The target is methylated-DNA--[protein]-cysteine S-methyltransferase from Candidatus Marsarchaeota group 2.

Target sequence: MVGKTYTEYYSSPIGYYQIVCDDFAVLSVKKVWGEGDSEPNDLARKCACELSEYFGGGRREFSVPVRFDVGTPFQRAVWSTLTKIPCAQTWSYKQVANSLGVKCYRAVGSACGKNPLEIIVPCHRVVDSRGLGGYSAGLDAKVYLLRLEADAVKALLKKV

Starting nanobody, numbered sequentially rather than by an antibody scheme: QVQLVETGGGSVQAGDSLTLSCAASERIDSLFSIGWYRQVPGKEREPVAALYLVLDVINYADSVEGRFTISRDNAKNTMYLRMSSLKPEDTAVYYCAATVITPGGRLKRYWGQGTQVTVSS

Predicted complex (target, then binder):
């Protein structure tokens, strides 16, 4: 049952992200075509702040609580597995499937496309063995996110 | 733990070519970066070429760009440095280096033992 939800928009270098929360968890983060009406709570504002830090190159992990209120058990297992992929790394669909103990690589890809929590659940970090694969927000966004993460980690190497 | 073993060093004449290999104990595509450094006695280690595995970005030092080519064979867990038009100033010990991102987002760098390249005039 869907209770009261709150909405915030974040303007990123690659377009607007819509954030939807309830009182306890972030439920959705999606790239959208434009800013809509917002009715944020403190959690939606915190999520927007964390996205701002991520796009600035300073945040590599998110602290906001999330919850999957949608998706099949298989889809939710895929999304949970994606969170194991570190910032600035990629896994193939086969690697995700192997981590789950399954052999259905195309079903893993389909589940990635249904991801309700873009960026926080890092489906952009999943690639085809022969290339980038797909991404629900488009390949330009995928390349941007991967480049952003790689550049952030490159900067850390100079400090270490 | 990542182990790196360089091979292919040796003595050559100026203008010759030489290919170095770096065999890794882990899959190349599990690394954040892998590349080559070199060191002349009395100087600090300097970067030569690096492959960043996200998006396969390759960087070369200005002094070798156009002459050196980095490549990889994922099936063999091996990275290569093809060195062409070698000059005496390319004489150095060449090291393979890899960087991984450990759990918790920290960086760890691993080095090979090095291989000597000597270029005579």
């Amino acid at each position: 049952m869907v209770g009261k939800t709150y909405t915030e928009y974040y303007s990123s270098p690659i377009g607007y992200y819509q954030i939807v929360c309830d009182d306890f968890a972030v439920l959705s983060v999606k790239k959208v075509w434009g800013e809509g009406d917002s009715e944020p709570n403190d959690l939606a504002r915190k999520c927007a702040c964390e996205l701002s830090e991520y796009f600035g190159g300073g945040r590599r992990e998110f602290s906001v609580p999330v919850r999957f209120d949608v998706g099949t058990p298989f889809q939710r297992a895929v999304w949970s597995t994606l969170t194991k992929i570190p910032c600035a790394q990629t896994w193939s669909y086969k690697q995700v499937a192997n981590s789950l103990g399954v052999k259905c690589y195309r079903a893993v890809g389909s589940a990635c496309g249904k991801n309700p929590l873009e960026i926080i659940v890092p489906c952009h970090r999943v690639v085809d063995s022969r290339g980038l694969g797909g991404y629900s927000a488009g390949l330009d966004a995928k390349v941007y996110l991967l480049r952003l993460e790689a550049d952030a980690v490159k900067a850390l190497l100079k400090k270490v | 733990q990542v182990q790196l073993v360089e091979t292919g060093g040796g003595s050559v004449q100026a203008g010759d070519s030489l290919t170095l290999s770096c065999a890794a104990s882990e899959r190349i595509d599990s690394l954040f970066s892998i590349g080559w450094y070199r060191q002349v006695p009395g100087k600090e280690r300097e970067p030569v070429a690096a492959l960043y595995l996200v998006l396969d970005v390759i960087n070369y030092a200005d002094s070798v760009e156009g002459r050196f080519t980095i490549s990889r064979d994922n099936a063999k867990n091996t990275m290569y440095l093809r060195m062409s038009s070698l000059k005496p100033e390319d004489t150095a010990v060449y090291y393979c280096a890899a960087t991984v991102i450990t759990p918790g987002g920290r960086l760890k760098r691993y080095w090979g033992q090095g291989t000597q390249v000597t270029v005579s005039s």

All structures and mutation effects here come from computer predictions, not measurements.

Is glutamate in place of the binder's Val57 neutral for predicted binding? No, it's beneficial. This CDR2 valine only grazes target Arg147, whereas glutamate forms salt bridges with Arg147 and Lys154. Charge pairing probably outweighs a lost contact between binder Val54 and target Ala150. This variant becomes the working design.

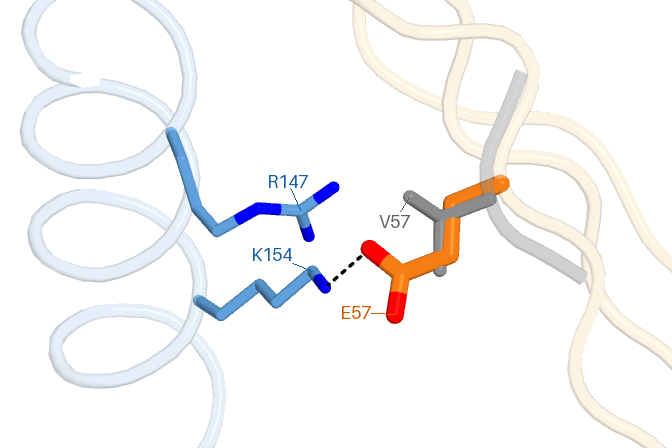
Glutamate (orange) in place of Val57 (gray), with target Arg147 and Lys154 (blue). Throughout, dashed lines are the polar contacts of just the one model drawn; the text goes by what most predictions agree on, which may be fewer bonds.

In what direction, if any, would aspartate in place of Gly105 move predicted binding? It stays about level. In CDR3, a backbone hydrogen bond to target Arg60 gives way to packing and a salt bridge, perhaps offset by repulsion from target Glu61. Glycine stays.

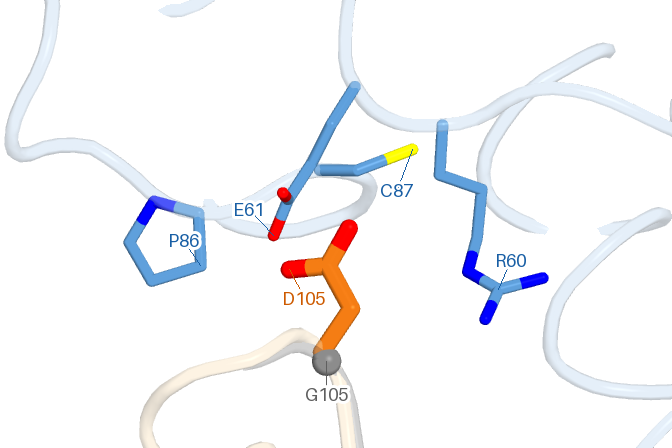
Aspartate in place of Gly105, with target Arg60 and Glu61.

Would you classify arginine in place of Ser30, plus tyrosine in place of Val54, as affinity-enhancing, affinity-reducing or neutral? Strongly affinity-reducing, in the prediction. Serine brushes target Gln89, and valine rests against Ala88 and Leu146. The larger replacements may crowd the interface, but the variant cannot be placed reliably and is dropped.

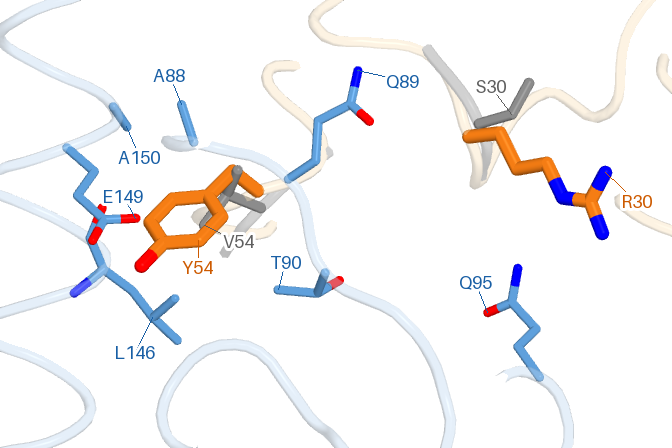
Arginine in place of Ser30 and tyrosine in place of Val54, overlaid on the earlier pose, with target Ala88, Gln89 and Leu146.

Is isoleucine in place of Leu107 neutral as far as predicted binding goes? No, it helps, and it joins the working design. Both side chains lie against target Val153, Leu156 and Leu157, so the contacts don't explain this CDR3 gain.

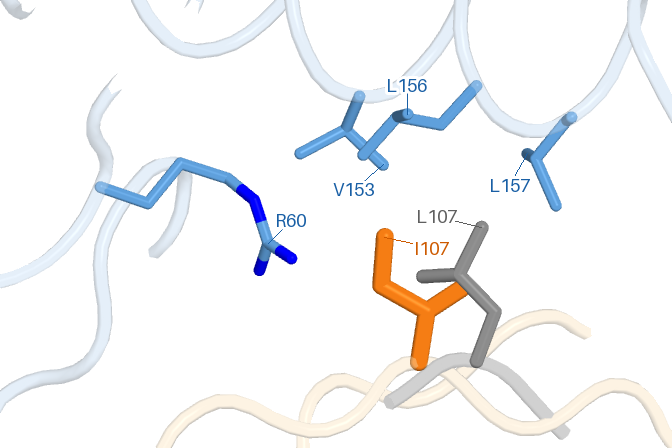
Isoleucine in place of Leu107, with target Val153, Leu156 and Leu157.

Which way, if any, would alanine in place of Leu55 move modelled binding? Sharply downward. Leucine reaches from CDR2 to target Leu146 and Arg147. Alanine is probably too short to cover that helical surface, though its pose is uncertain. Leucine stays.

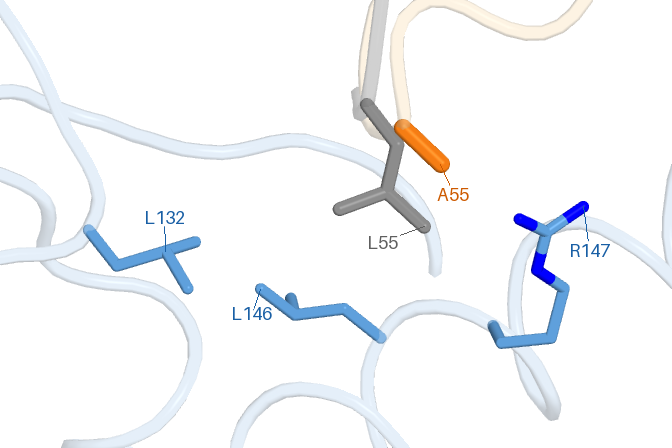
Alanine in place of Leu55, with target Leu146 and Arg147.

Does proline in place of Ile101 enhance, reduce or preserve predicted affinity? It greatly reduces it. Isoleucine in CDR3 covers target loop residues Pro86, Ala88 and Gln89, while proline keeps only Pro86. New hydrogen bonds from binder Gly104 and Arg109 apparently cannot compensate, and proline is rejected.

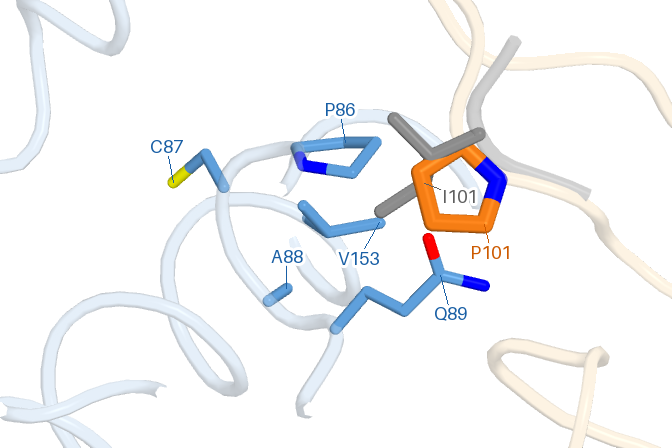
Proline in place of Ile101, with target Pro86, Ala88 and Gln89.

Is arginine in place of Tyr52, with tryptophan in place of Glu57, neutral for computed binding? No, it's very detrimental, and neither is kept. Tyrosine leans on target Lys154, and glutamate pairs with Arg147 and Lys154. No dependable pose emerges, but removing an acid and adding a base plausibly suits this positive patch poorly.

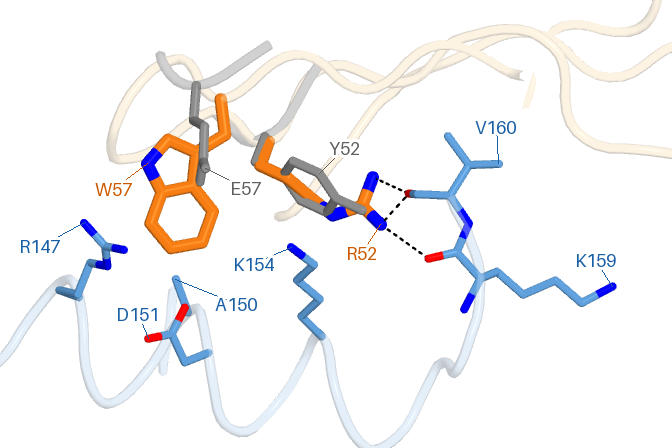
Arginine in place of Tyr52 and tryptophan in place of Glu57, with target Arg147 and Lys154.

In what direction, if any, would asparagine in place of Ser30 and isoleucine in place of Leu31 move predicted binding? Upward. In CDR1, position 30 goes from brushing target Gln89 to a backbone hydrogen bond with it, and position 31, previously without a steady partner, now grazes it. Binder Ile107 loses its packing against target Val153 and Leu157. The hydrogen bond may help, but neither mutation is tested alone. Both enter the working design.

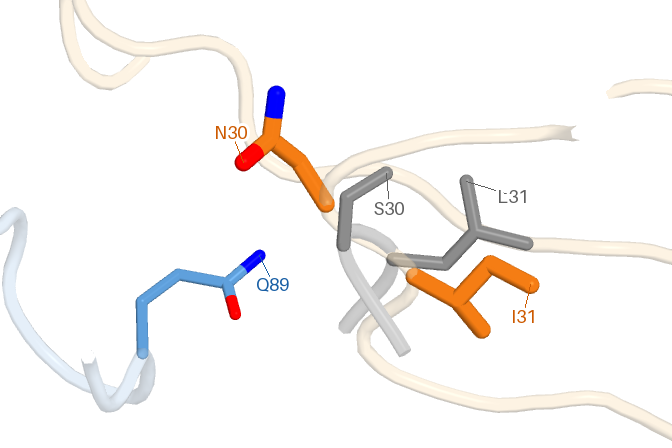
Asparagine in place of Ser30 and isoleucine in place of Leu31, with target Gln89.

Is leucine in place of Ile101 expected to be affinity-enhancing, affinity-reducing or neutral? Affinity-reducing. Leucine still meets target Gln89 and Val153 but loses Pro86, Ala88 and the backbone hydrogen bond to Gln89, although binder Ile107 regains target Leu157. Isoleucine's branching seems to fit this loop better, and it stays.

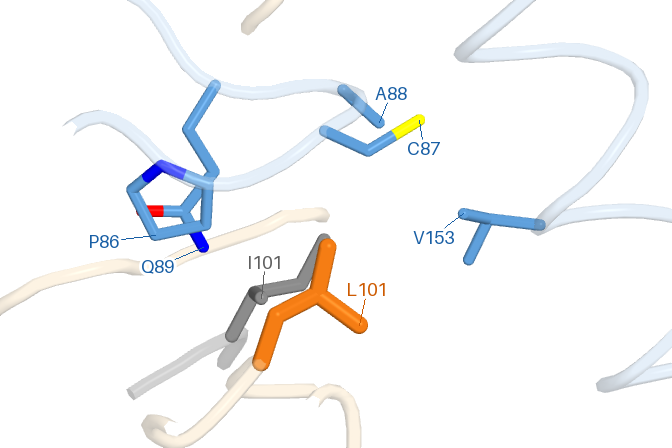
Leucine in place of Ile101, with target Pro86, Ala88, Gln89 and Val153.

Is glutamine in place of Tyr52 a neutral change for modelled binding? No, it's detrimental. Tyrosine lies against target Lys154, whereas glutamine only skims it and Ala150. The ring probably offers lysine's hydrocarbon stem a broader surface, and tyrosine is retained.

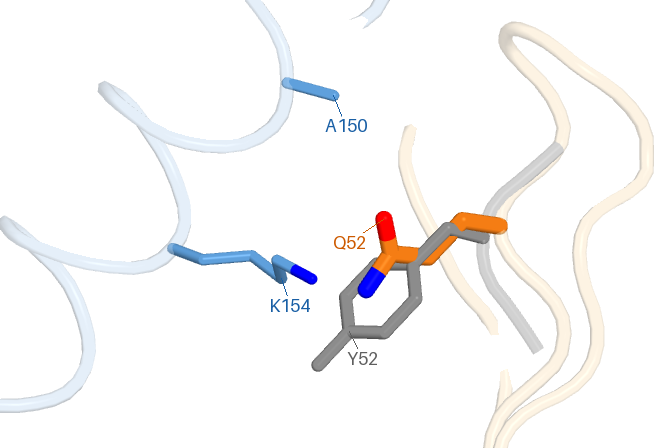
Glutamine in place of Tyr52, with target Ala150 and Lys154.

Where, if anywhere, would serine in place of Val54 and aspartate in place of Gly105 take predicted binding? Far downward. Valine's packing against target Ala88 and Leu146 fades to light contact, and binder Ile101 also loses Ala88. Aspartate forms a salt bridge with target Arg60, which glycine now only grazes, but sits near negative Glu61. Lost packing may dominate, and both are discarded.

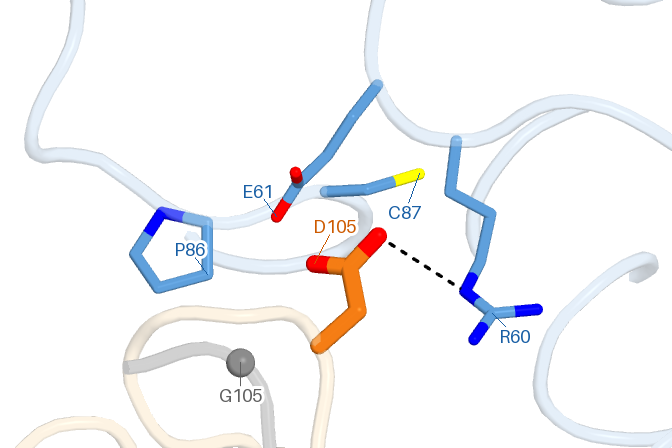
Aspartate in place of Gly105, with target Arg60 and Glu61.

How would you classify serine in place of Val54 with leucine in place of Ile107: enhancing, reducing or neutral? Strongly reducing for predicted affinity. Valine contacts target Ala88 and Leu146, and isoleucine contacts Leu156. The variant's placement is too uncertain to show what replaces those contacts, and it is set aside.

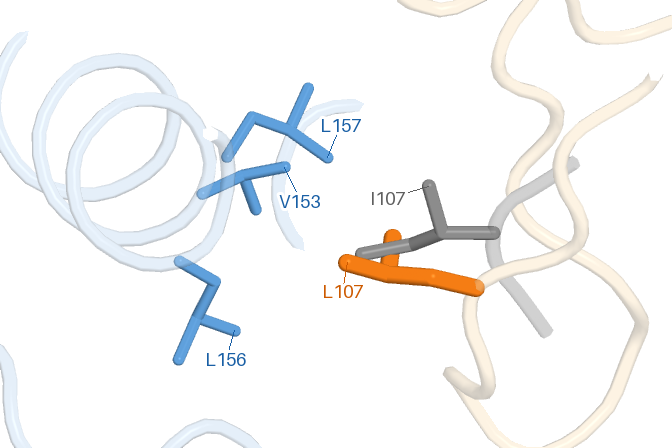
Leucine in place of Ile107, with target Val153, Leu156 and Leu157.

Is leucine in place of Phe32, with aspartate in place of Asn59, neutral for predicted binding? No, it's highly detrimental. Phenylalanine spans target Ala88, Ala150, Val153, Lys154 and Leu157, while asparagine hardly reaches Lys154. Losing the ring is a plausible cause, but the mutations are not separated and the pose is unreliable. Neither is kept.

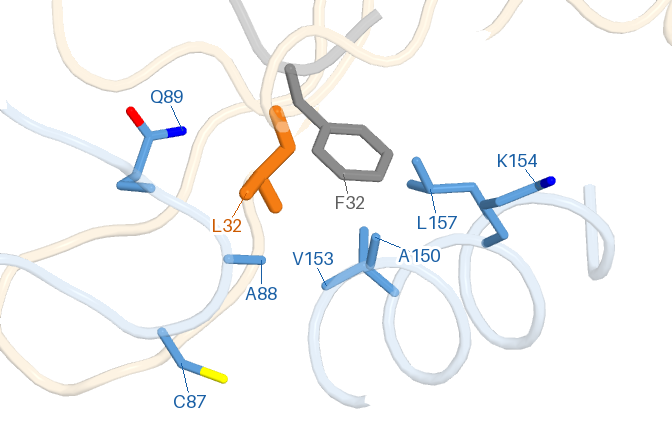
Leucine in place of Phe32, with target Ala88, Ala150, Val153, Lys154 and Leu157.

In what direction, if any, would serine in place of Val54 alone move computed binding? Steeply downward. Valine nestles against target Ala88 and Leu146; serine merely skims Ala88, Thr90 and Ala150. A small polar group seems ill suited to this largely nonpolar spot, which could also account for the earlier Ser54 results. Valine stays.

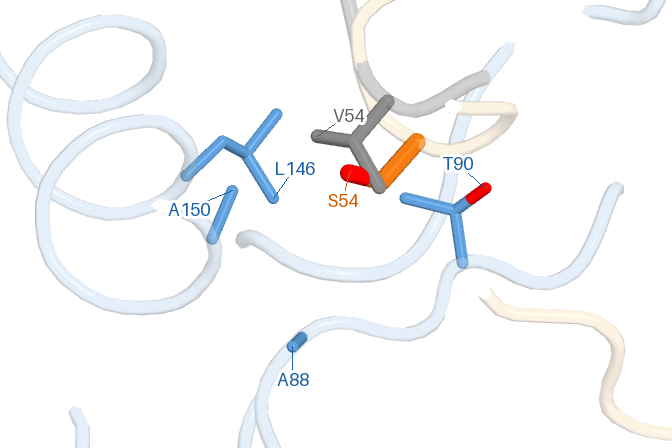
Serine in place of Val54, with target Ala88, Thr90, Leu146 and Ala150.

Does serine in place of Val54, with leucine in place of Ile101, enhance, reduce or preserve expected affinity? It greatly reduces it. Serine trades valine's packing for a hydrogen bond to target Ala88's backbone, and leucine loses target Pro86 and the Gln89 hydrogen bond. Binder Leu55 shifts from target Leu146 to Ala150, and binder Asn59 hydrogen-bonds to target Lys154. The new bonds appear insufficient, and the pair is dropped.

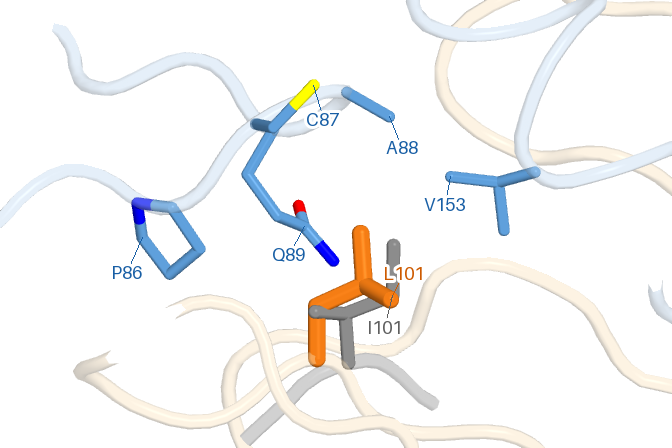
Leucine in place of Ile101, with target Ala88, Gln89 and Val153.

Is leucine in place of both Ile101 and Ile107 neutral for predicted binding? No, it's very harmful. Position 101 loses its packing and hydrogen bond, only brushing target Cys87, Ala88, Gln89 and Val153. Position 107 adds target Leu157 to Leu156, apparently without making up the difference. Both isoleucines stay.

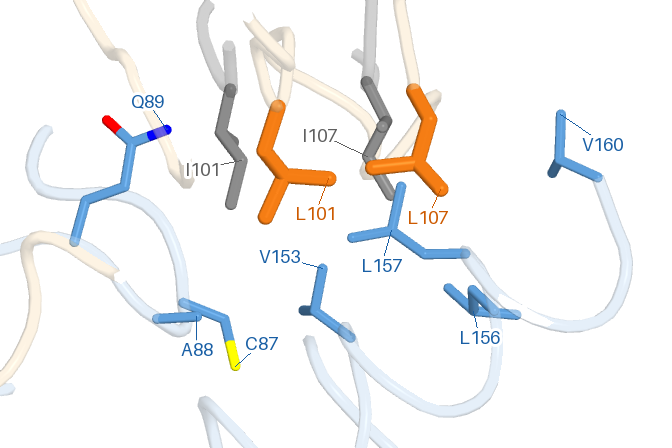
Leucine in place of Ile101 and Ile107, with target Gln89, Val153, Leu156 and Leu157.

Which way, if any, would isoleucine in place of Thr99 and aspartate in place of Gly105 shift modelled binding? Downward. Position 99 meets target Leu157 either way. Aspartate again pairs with target Arg60 near Glu61, while binder Ile101 loses target Ala88. That loss may matter, but neither mutation can be singled out, and neither is adopted.

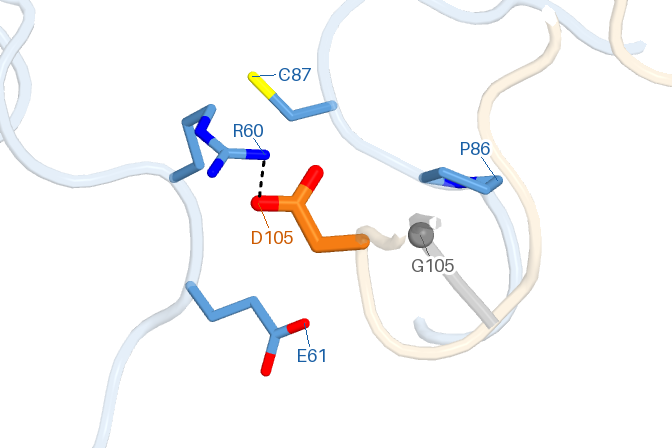
Aspartate in place of Gly105, with target Arg60 and Glu61.

Is leucine in place of Ile101, with aspartate in place of Gly105, predicted to be affinity-enhancing, affinity-reducing or neutral? Affinity-reducing. Leucine keeps target Val153 and the Gln89 hydrogen bond but gives up the loop packing. Aspartate's salt bridge to target Arg60 and new contacts from binder Asn30 and Gly104 seemingly fail to offset this. The working design stands.

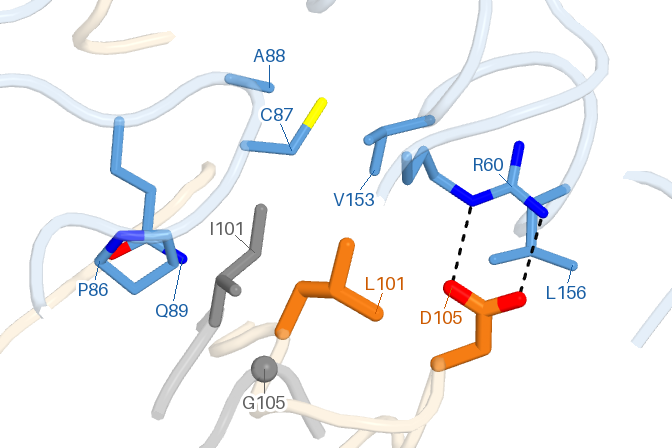
Leucine in place of Ile101 and aspartate in place of Gly105, with target Arg60, Gln89 and Val153.

The best design carries Asn30, Ile31, Glu57 and Ile107. It is predicted to bind far better than the start, with moderate confidence in its interface.

Final sequence: QVQLVETGGGSVQAGDSLTLSCAASERIDNIFSIGWYRQVPGKEREPVAALYLVLDEINYADSVEGRFTISRDNAKNTMYLRMSSLKPEDTAVYYCAATVITPGGRIKRYWGQGTQVTVSS

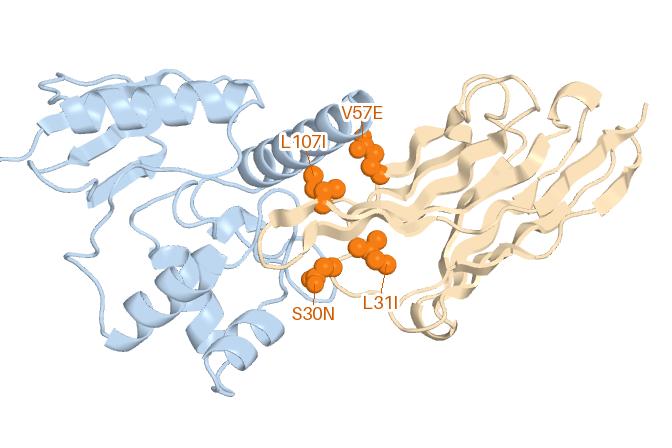
The final complex, with the target pale blue, the binder pale orange and the mutated side chains as orange spheres.

The predictions favor a binder that packs closely against both the target's Pro86 to Gln89 loop and its helical surface from Leu146 to Leu157. On the binder, that means aromatic rings at Tyr52 and probably Phe32, aliphatic side chains at Val54 and Leu55, and isoleucine over leucine at 101 and 107, with Thr99 resting on target Leu157. They also favor an acid at binder position 57 facing target Arg147 and Lys154, and the binder's Asn30 and Ile31 together beside target Gln89.

They disfavor serine at binder position 54, alanine at 55, glutamine at 52, and proline or leucine at 101. Aspartate at 105 brings no evident gain despite its salt bridge, and in these variants new polar contacts do not appear to repay the loss of nonpolar packing.